Substitutions in a nanobody against a Melissococcus plutonius protein

Our target is a divergent 4Fe-4S mono-cluster domain-containing protein from Melissococcus plutonius, possibly just one domain of it.

Target sequence: MNEKTLIKNDYKKYYGKMIDVYYSKDICKHVGNCIKGDPNIFTVNRRPWIIPDNAMPDKVERVVNTCPTGALKFIRREDENKNEN

Starting nanobody: QVQLQESGGGLVQAGGSLRLTCALSERIRNIELLGWFRQPPGKEREFVASLDTTTGIIHYTDSVKGRFTISRDNAENTLYLQMNSLKTEDTAVYYCAAVTADPYDPRRRYLYWGQGTQVTVSS

Modelled complex:
Amino acid sequence: MNEKTLIKNDYKKYYGKMIDVYYSKDICKHVGNCIKGDPNIFTVNRRPWIIPDNAMPDKVERVVNTCPTGALKFIRREDENKNEN
Amino acid sequence: QVQLQESGGGLVQAGGSLRLTCALSERIRNIELLGWFRQPPGKEREFVASLDTTTGIIHYTDSVKGRFTISRDNAENTLYLQMNSLKTEDTAVYYCAAVTADPYDPRRRYLYWGQGTQVTVSS
């Protein structure tokens, strides 16, 4: 699913340097189920309440993928510079 | 070739302080995010603090708020983590990280990590 489709379906974009998170309020009625994955990424008493830069991009992806409702989506930027040595 | 190099770790008693330093290579350009992560024994790497260089906004994980301070010295190309009131649960390898924008394609980002510095807090 690309960004144009997400915006058309009223997902709100939460920008990150390496990964964006998209959230649909209409799909997720109980935001607390999503924040169990990582409270640094998701904290309801904070604005913005989703901060993708507060975790490794792989962690953000894992947490988003555990949301069963489809209320959370992500789009990852290309990572061409891996620190392998 | 080392792009980020941490220093300042060591053994300290609980309640003590340490200042971690991350030297950034001058070859790292277009930095948009600087951060500190840590890996406690037997656990995965976890977020500690971040500094968005484009907005100046800083975030901390809850367990370090009020005790740790992230800062940057642009003239010396250095990132710092001042750690006060250290607790045994702060024991970890601490890593600095930088996210840069590609100079030719600003939609691309690169994530760099340092080698890590050990912090051990004894009771």
């Amino acid at each position: 699913m690309n960004e144009k489709t997400l915006i058309k379906n009223d997902y709100k974009k939460y920008y990150g340097k390496m990964i964006d998170v998209y959230y649909s309020k209409d799909i997720c009625k109980h935001v607390g189920n999503c924040i169990k994955g990582d409270p640094n990424i998701f904290t309801v008493n904070r604005r913005p309440w989703i901060i993708p830069d507060n975790a490794m991009p792989d962690k953000v992806e894992r947490v988003v993928n555990t949301c069963p409702t489809g209320a959370l989506k992500f789009i990852r930027r290309e990572d061409e510079n891996k620190n392998e040595n | 070739q080392v792009q980020l190099q941490e220093s300042g770790g060591g053994l300290v008693q609980a309640g003590g302080s340490l200042r971690l330093t991350c030297a950034l290579s001058e070859r790292i350009r277009n930095i948009e995010l600087l951060g500190w992560f840590r890996q406690p024994p037997g656990k995965e790497r976890e977020f500690v603090a971040s500094l968005d260089t484009t907005t100046g906004i800083i975030h901390y994980t809850d367990s370090v708020k009020g005790r740790f301070t992230i800062s940057r010295d642009n003239a010396e190309n250095t990132l710092y983590l001042q750690m006060n009131s250290l607790k045994t649960e702060d024991t970890a390898v601490y890593y600095c990280a930088a996210v840069t924008a590609d100079p030719y394609d600003p939609r691309r980002r690169y994530l760099y990590w340092g080698q890590g510095t050990q912090v051990t807090v004894s009771s």

The site takes in the target's loop residues Lys17, Met18, Asp53, Asn54 and Met56, helical Lys59 and Arg62, and the tail from Arg77 onward. The nanobody meets it with all three CDR loops and part of its framework. Numbering runs sequentially along each chain, without an antibody scheme.

Every structure here is a model, and every rise, fall or tie in binding is calculated rather than measured. Each variant is built on the running best and compared with it.

1. We begin with E32Q + Y110H + L111Y, and computed binding goes up. In CDR1, Gln32 rests against target Lys17, as the glutamate did. In CDR3, His110 gives up the old tyrosine's contact with target Glu80, while Tyr111 keeps target Met18 and reaches Pro57. Binder Arg109 also gains contact with Lys17, including a hydrogen bond to its backbone. We cannot apportion the credit, and all three substitutions enter the running best.

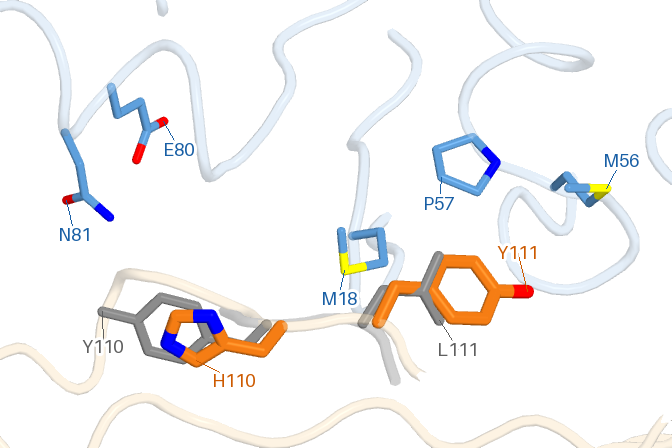
L111Y and Y110H near target Met18, Pro57 and Glu80, with old side chains gray, new ones orange and target residues blue. The close-ups each come from a single predicted structure, whose polar contacts are dashed; the discussion ignores those that don't recur across predictions.

2. With D52N + R109T + H110D, computed binding goes down sharply, and no reliable complex emerges. Asp52 in CDR2 had formed a salt bridge with target Lys17, and binder Arg109 had bonded to that lysine's backbone; His110 had no lasting contact. Disturbing both partners of Lys17 is a plausible cause. We keep the running best.

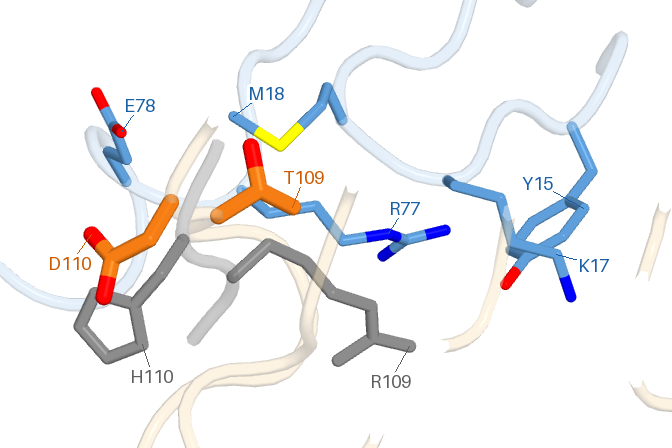
R109T and H110D laid onto the earlier design's pose, near target Lys17, Arg77 and Glu78.

3. R108T, in CDR3, sends computed binding down. Arg108 bridged to target Glu78 in the starting design, though it has no stable partner in the running best. Threonine only grazes target Glu78, Asp79 and Glu80, and framework Arg45 loses target Met56. A positive charge may suit this acidic stretch even without a fixed pairing, and the arginine stays.

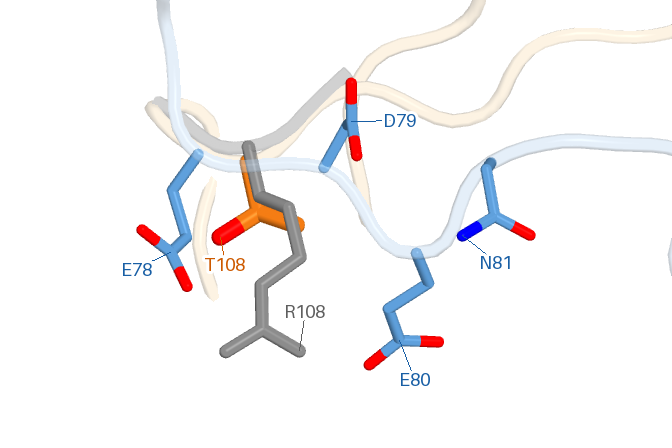
R108T beside target Glu78, Asp79, Glu80 and Asn81.

4. Next is L33Y in CDR1, and computed binding goes down. Tyrosine keeps the leucine's contacts with target Lys17 and Asp53 and adds a hydrogen bond to the Asp53 backbone. Elsewhere, binder Tyr111 gains target Asp79, but binder Arg109 loses target Met18. Perhaps the larger ring unsettles its neighbours by more than the new bond repays. Leucine remains.

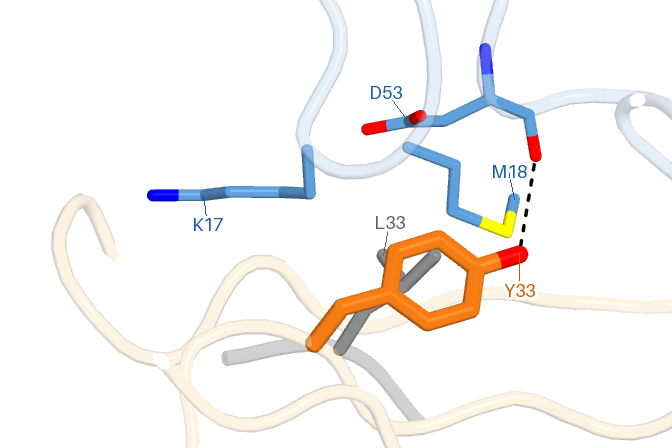
L33Y with target Lys17, Met18 and Asp53.

5. Y111L leaves computed binding about level. Leucine still lies against target Met18 but no longer reaches Pro57. That extra contact seems to matter little, so the tyrosine alone probably does not explain the gain in variant 1. The running best retains Tyr111.

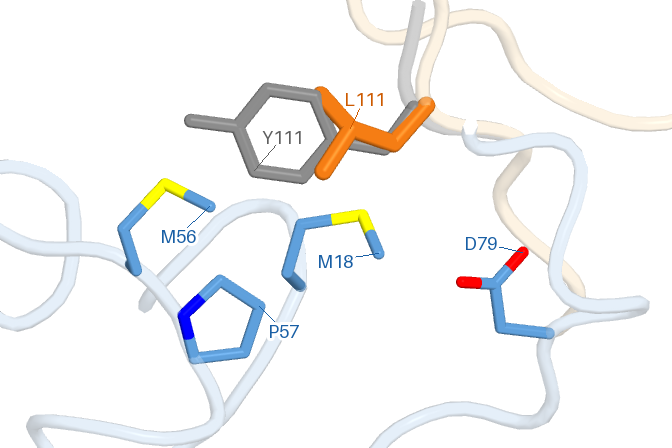
Y111L among target Met18, Met56, Pro57 and Asp79.

6. For S50N in CDR2, computed binding goes up by a large margin. Serine only brushed target Asn54, whereas asparagine hydrogen-bonds to it and to the backbone of target Asp53. Framework Trp113 also gains a backbone hydrogen bond to target Asn83. The longer amide, both donor and acceptor, apparently spans a gap that serine could not. This becomes the running best.

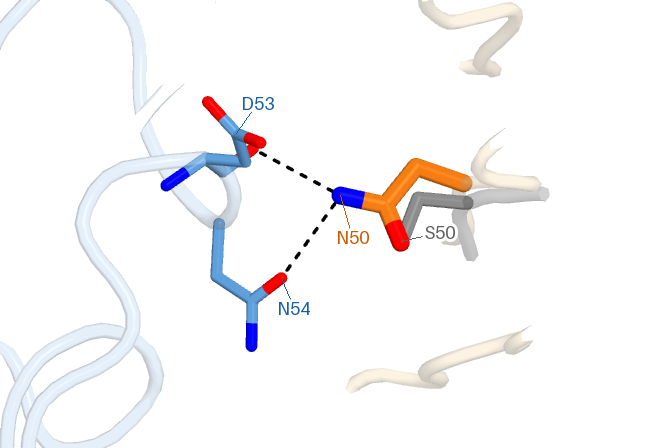
S50N next to target Asp53 and Asn54.

7. L33I + D52G + R107N takes computed binding far down, with no trustworthy placement of the nanobody. Binder Leu33 had touched target Lys17 and Asp53, while Arg107 in CDR3 only skimmed target Arg77 and Glu78. Glycine cannot make Asp52's salt bridge to Lys17, a likely cost, though the three effects are inseparable. None is kept.

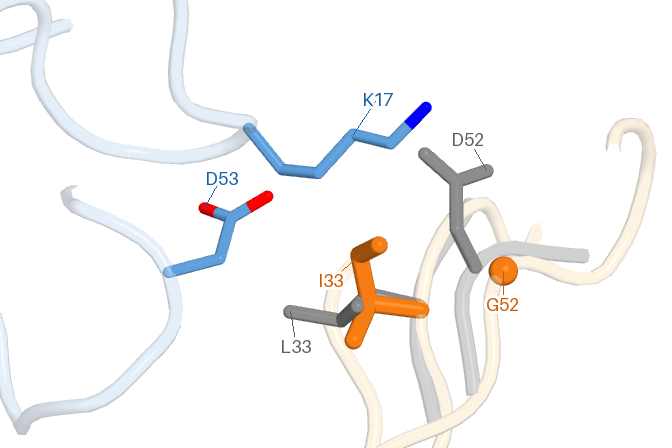
L33I and D52G laid onto the earlier design's pose, beside target Lys17 and Asp53.

8. On D52E, computed binding goes down steeply. Glutamate preserves the salt bridge to target Lys17 and, like aspartate, sits near the negative charge of target Asp53. However, binder Thr54 loses its hydrogen bond to Lys17. One extra methylene may spoil the geometry that lets both residues hold the lysine. We stay with aspartate.

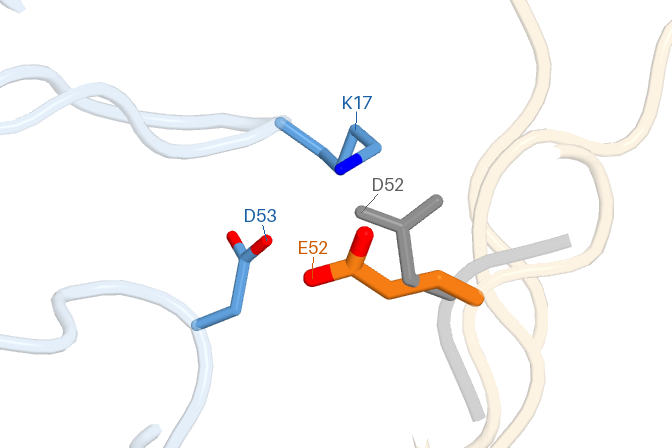
D52E with target Lys17 and Asp53.

9. D52H also moves computed binding down. Histidine leans on target Asp53 and makes no salt bridge, while binder Thr54 loses its bond to target Lys17 and binder Arg109 stops nestling against it. A loosened hold on the lysine fits the result, although the contacts do not explain why histidine costs less than glutamate. Asp52 stays.

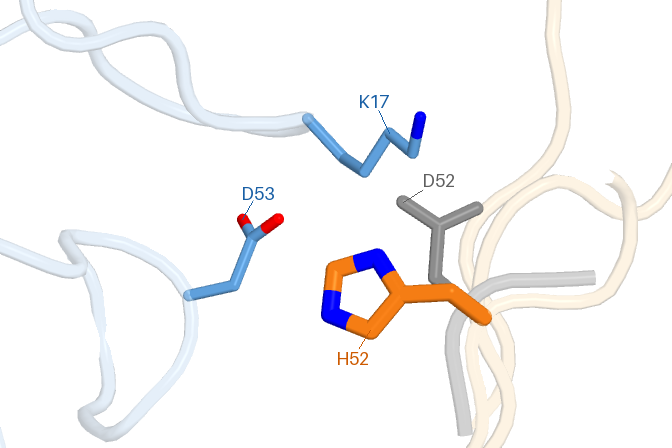
D52H alongside target Lys17 and Asp53.

10. When we make L33N + R108I + R109W, computed binding goes down heavily and the complex cannot be modelled reliably. Binder Leu33 had lain against target Lys17, Arg108 had a salt bridge to target Glu78, and Arg109 had hydrogen bonds to target Tyr15, Lys17 and Glu78. Hydrophobic replacements probably suit those polar partners poorly, but no single substitution can be blamed. We set the variant aside.

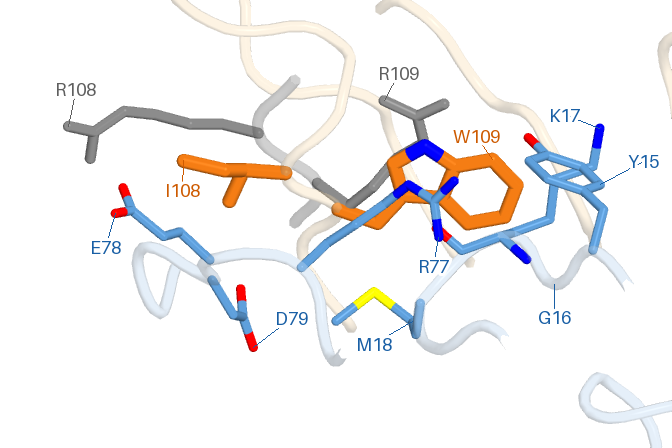
R109W and R108I laid onto the earlier design's pose, near target Tyr15, Lys17 and Glu78.

11. Q32D + D105N + Y111L brings computed binding a long way down. Asp32 still touches target Lys17, Asn105 in CDR3 newly grazes target Glu78, and Leu111 keeps target Met18 without Pro57. Binder Arg109 loses its hold on Lys17, though binder Asp52 is spared its closeness to target Asp53. Since Y111L alone was neutral earlier, suspicion falls on the other two or on the combination. Nothing carries forward.

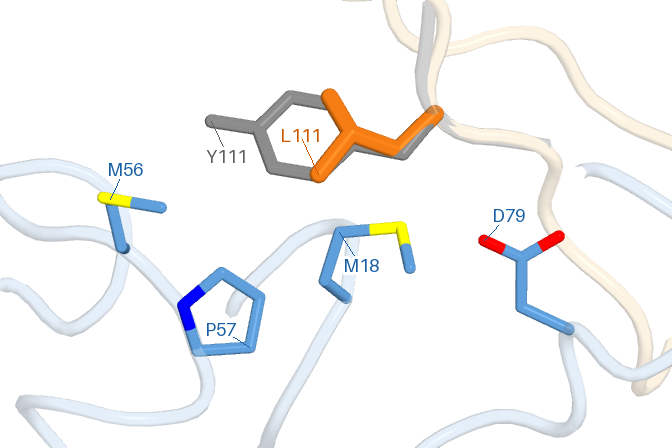
Y111L near target Met18, Met56, Pro57 and Asp79.

12. With H110S, computed binding goes up. Both histidine and serine sit against target Lys82, so the contacts offer no clear explanation. A smaller side chain might let CDR3 settle more easily along the target's tail. Ser110 joins the running best.

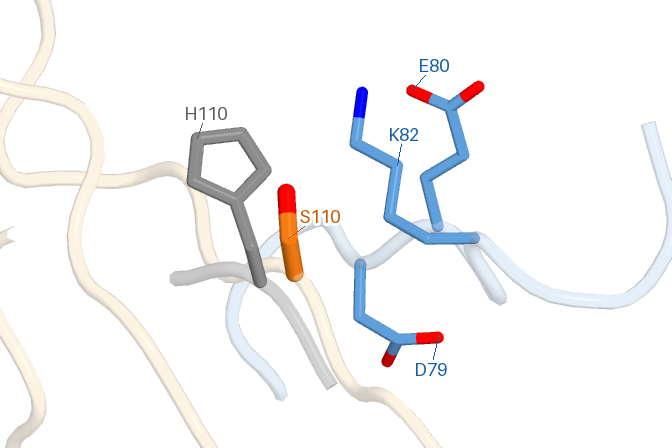
H110S with target Asp79, Glu80 and Lys82.

13. R109E drives computed binding far down, leaving no dependable model of the complex. The arginine had lain against target Lys17 and Arg77, bonded to the Lys17 backbone, and paired its own backbone with target Glu78 and Glu80. Glutamate might seem a better neighbour for Arg77, but arginine's reach and hydrogen-bond donors appear to count for more. We retain Arg109.

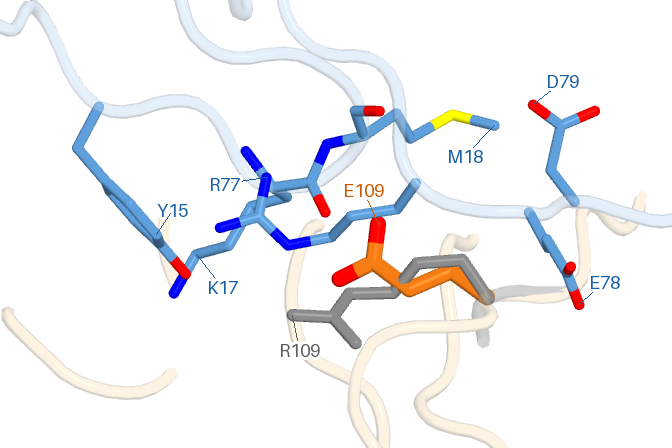
R109E laid onto the earlier design's pose, near target Lys17, Arg77 and Glu78.

14. Y111L, on this newer background, holds computed binding roughly steady. Tyr111 now touches target Met18, Met56 and Asp79 through Asn81, and pairs its backbone with Glu80 and Lys82. Leucine touches Met18 and Pro57, with backbone bonds to Asp79 and Asn81 instead. Either side chain seems to cover the methionine adequately, and tyrosine stays.

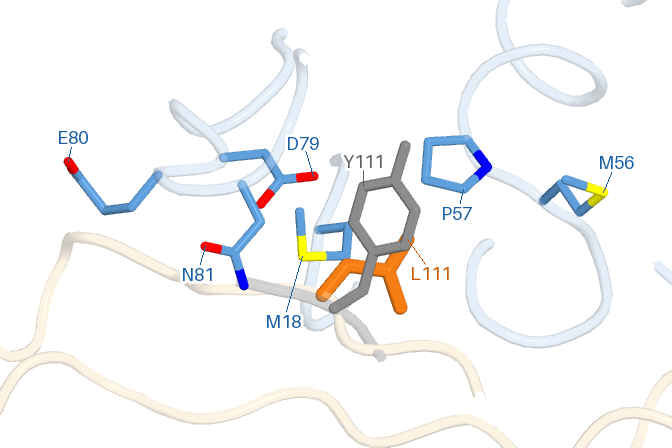
Y111L between target Met18, Met56, Pro57 and the Asp79 to Asn81 stretch.

15. After S110P, computed binding is essentially unchanged. Proline keeps the contact with target Lys82, although binder Arg109 loses its backbone bond to target Glu80. Neither that bond nor the serine hydroxyl appears essential. The running best keeps serine.

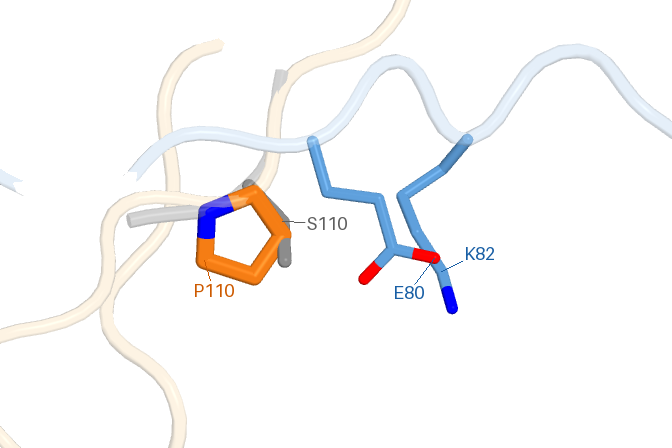
S110P beside target Glu80 and Lys82.

16. D52W pushes computed binding down sharply, and the nanobody's position becomes uncertain. A bulky, neutral indole replaces the aspartate that paired with target Lys17. It probably both breaks the salt bridge and crowds the site, so we keep Asp52.

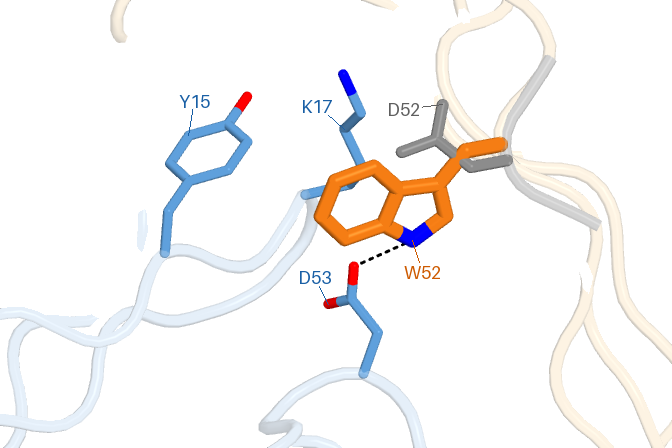
D52W with target Tyr15, Lys17 and Asp53.

17. Under R108F + R109I + Y112I, computed binding goes down greatly, without a convincing complex. The binder's arginines had engaged target Glu78 and Lys17, and its Tyr112 had rested on target Lys82. The loss echoes earlier replacements of either arginine, though this variant isolates neither. The running best stands.

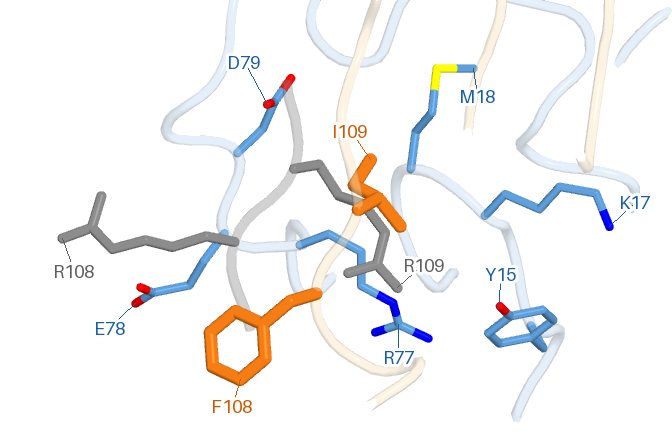
R109I and R108F near target Lys17, Arg77, Glu78 and Asp79.

18. For R108T + S110T + Y111T, computed binding goes far down, and no arrangement is modelled with confidence. Threonine cannot reproduce Arg108's salt bridge to target Glu78, and may be too short to cover target Met18 as Tyr111 did. Ser110 had touched target Lys82. R108T was costly alone, but each substitution's share here is unknown, and none is adopted.

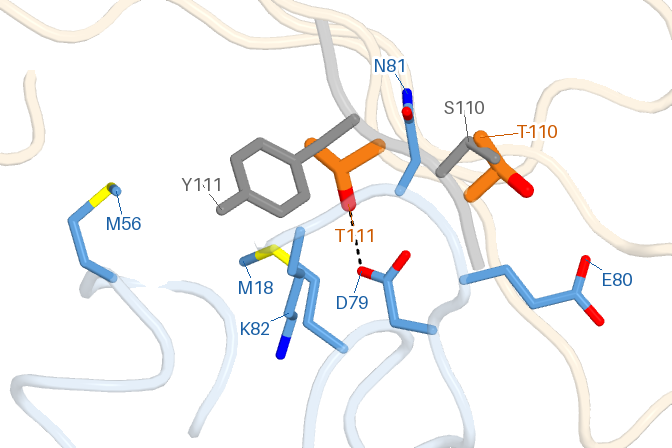
Y111T and S110T near target Met18, Met56, Glu80 and Lys82.

The overall best is variant 12, which differs from the start by E32Q + S50N + Y110S + L111Y. Its computed binding is far higher, and its interface is predicted with confidence.

Final sequence: QVQLQESGGGLVQAGGSLRLTCALSERIRNIQLLGWFRQPPGKEREFVANLDTTTGIIHYTDSVKGRFTISRDNAENTLYLQMNSLKTEDTAVYYCAAVTADPYDPRRRSYYWGQGTQVTVSS

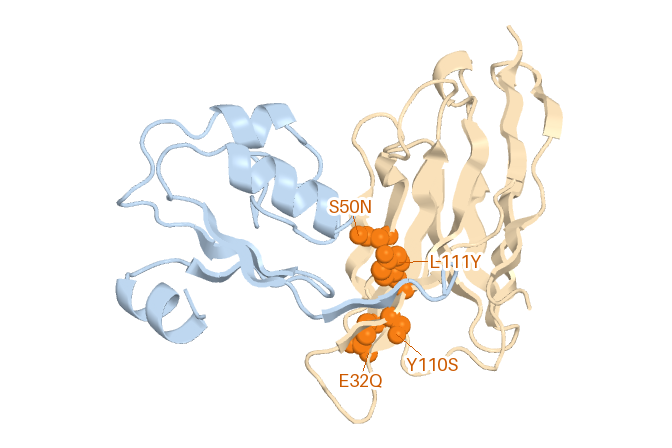
The whole final complex, with the target pale blue, the binder pale orange and side chains that differ from the start as orange spheres.

So what does this target want? The predictions favor surrounding its Lys17 with binder Asp52, Thr54 and Arg109, with Leu33 alongside. They favor asparagine at binder position 50, bonding to target Asp53 and Asn54, and arginine at 108, facing the acidic stretch at target Glu78. Along the target's tail, CDR3 pairs backbone to backbone, with a compact serine or proline at 110 and tyrosine or leucine at 111 covering target Met18. In the framework, Glu44 bridges to target Lys59 and Arg62, and Phe37 and Trp113 cover target Met56, although these positions go untested.

The predictions argue against tyrosine at binder position 33, against replacing either Arg108 or Arg109, and against lengthening or neutralizing Asp52, where even keeping the charge is not enough.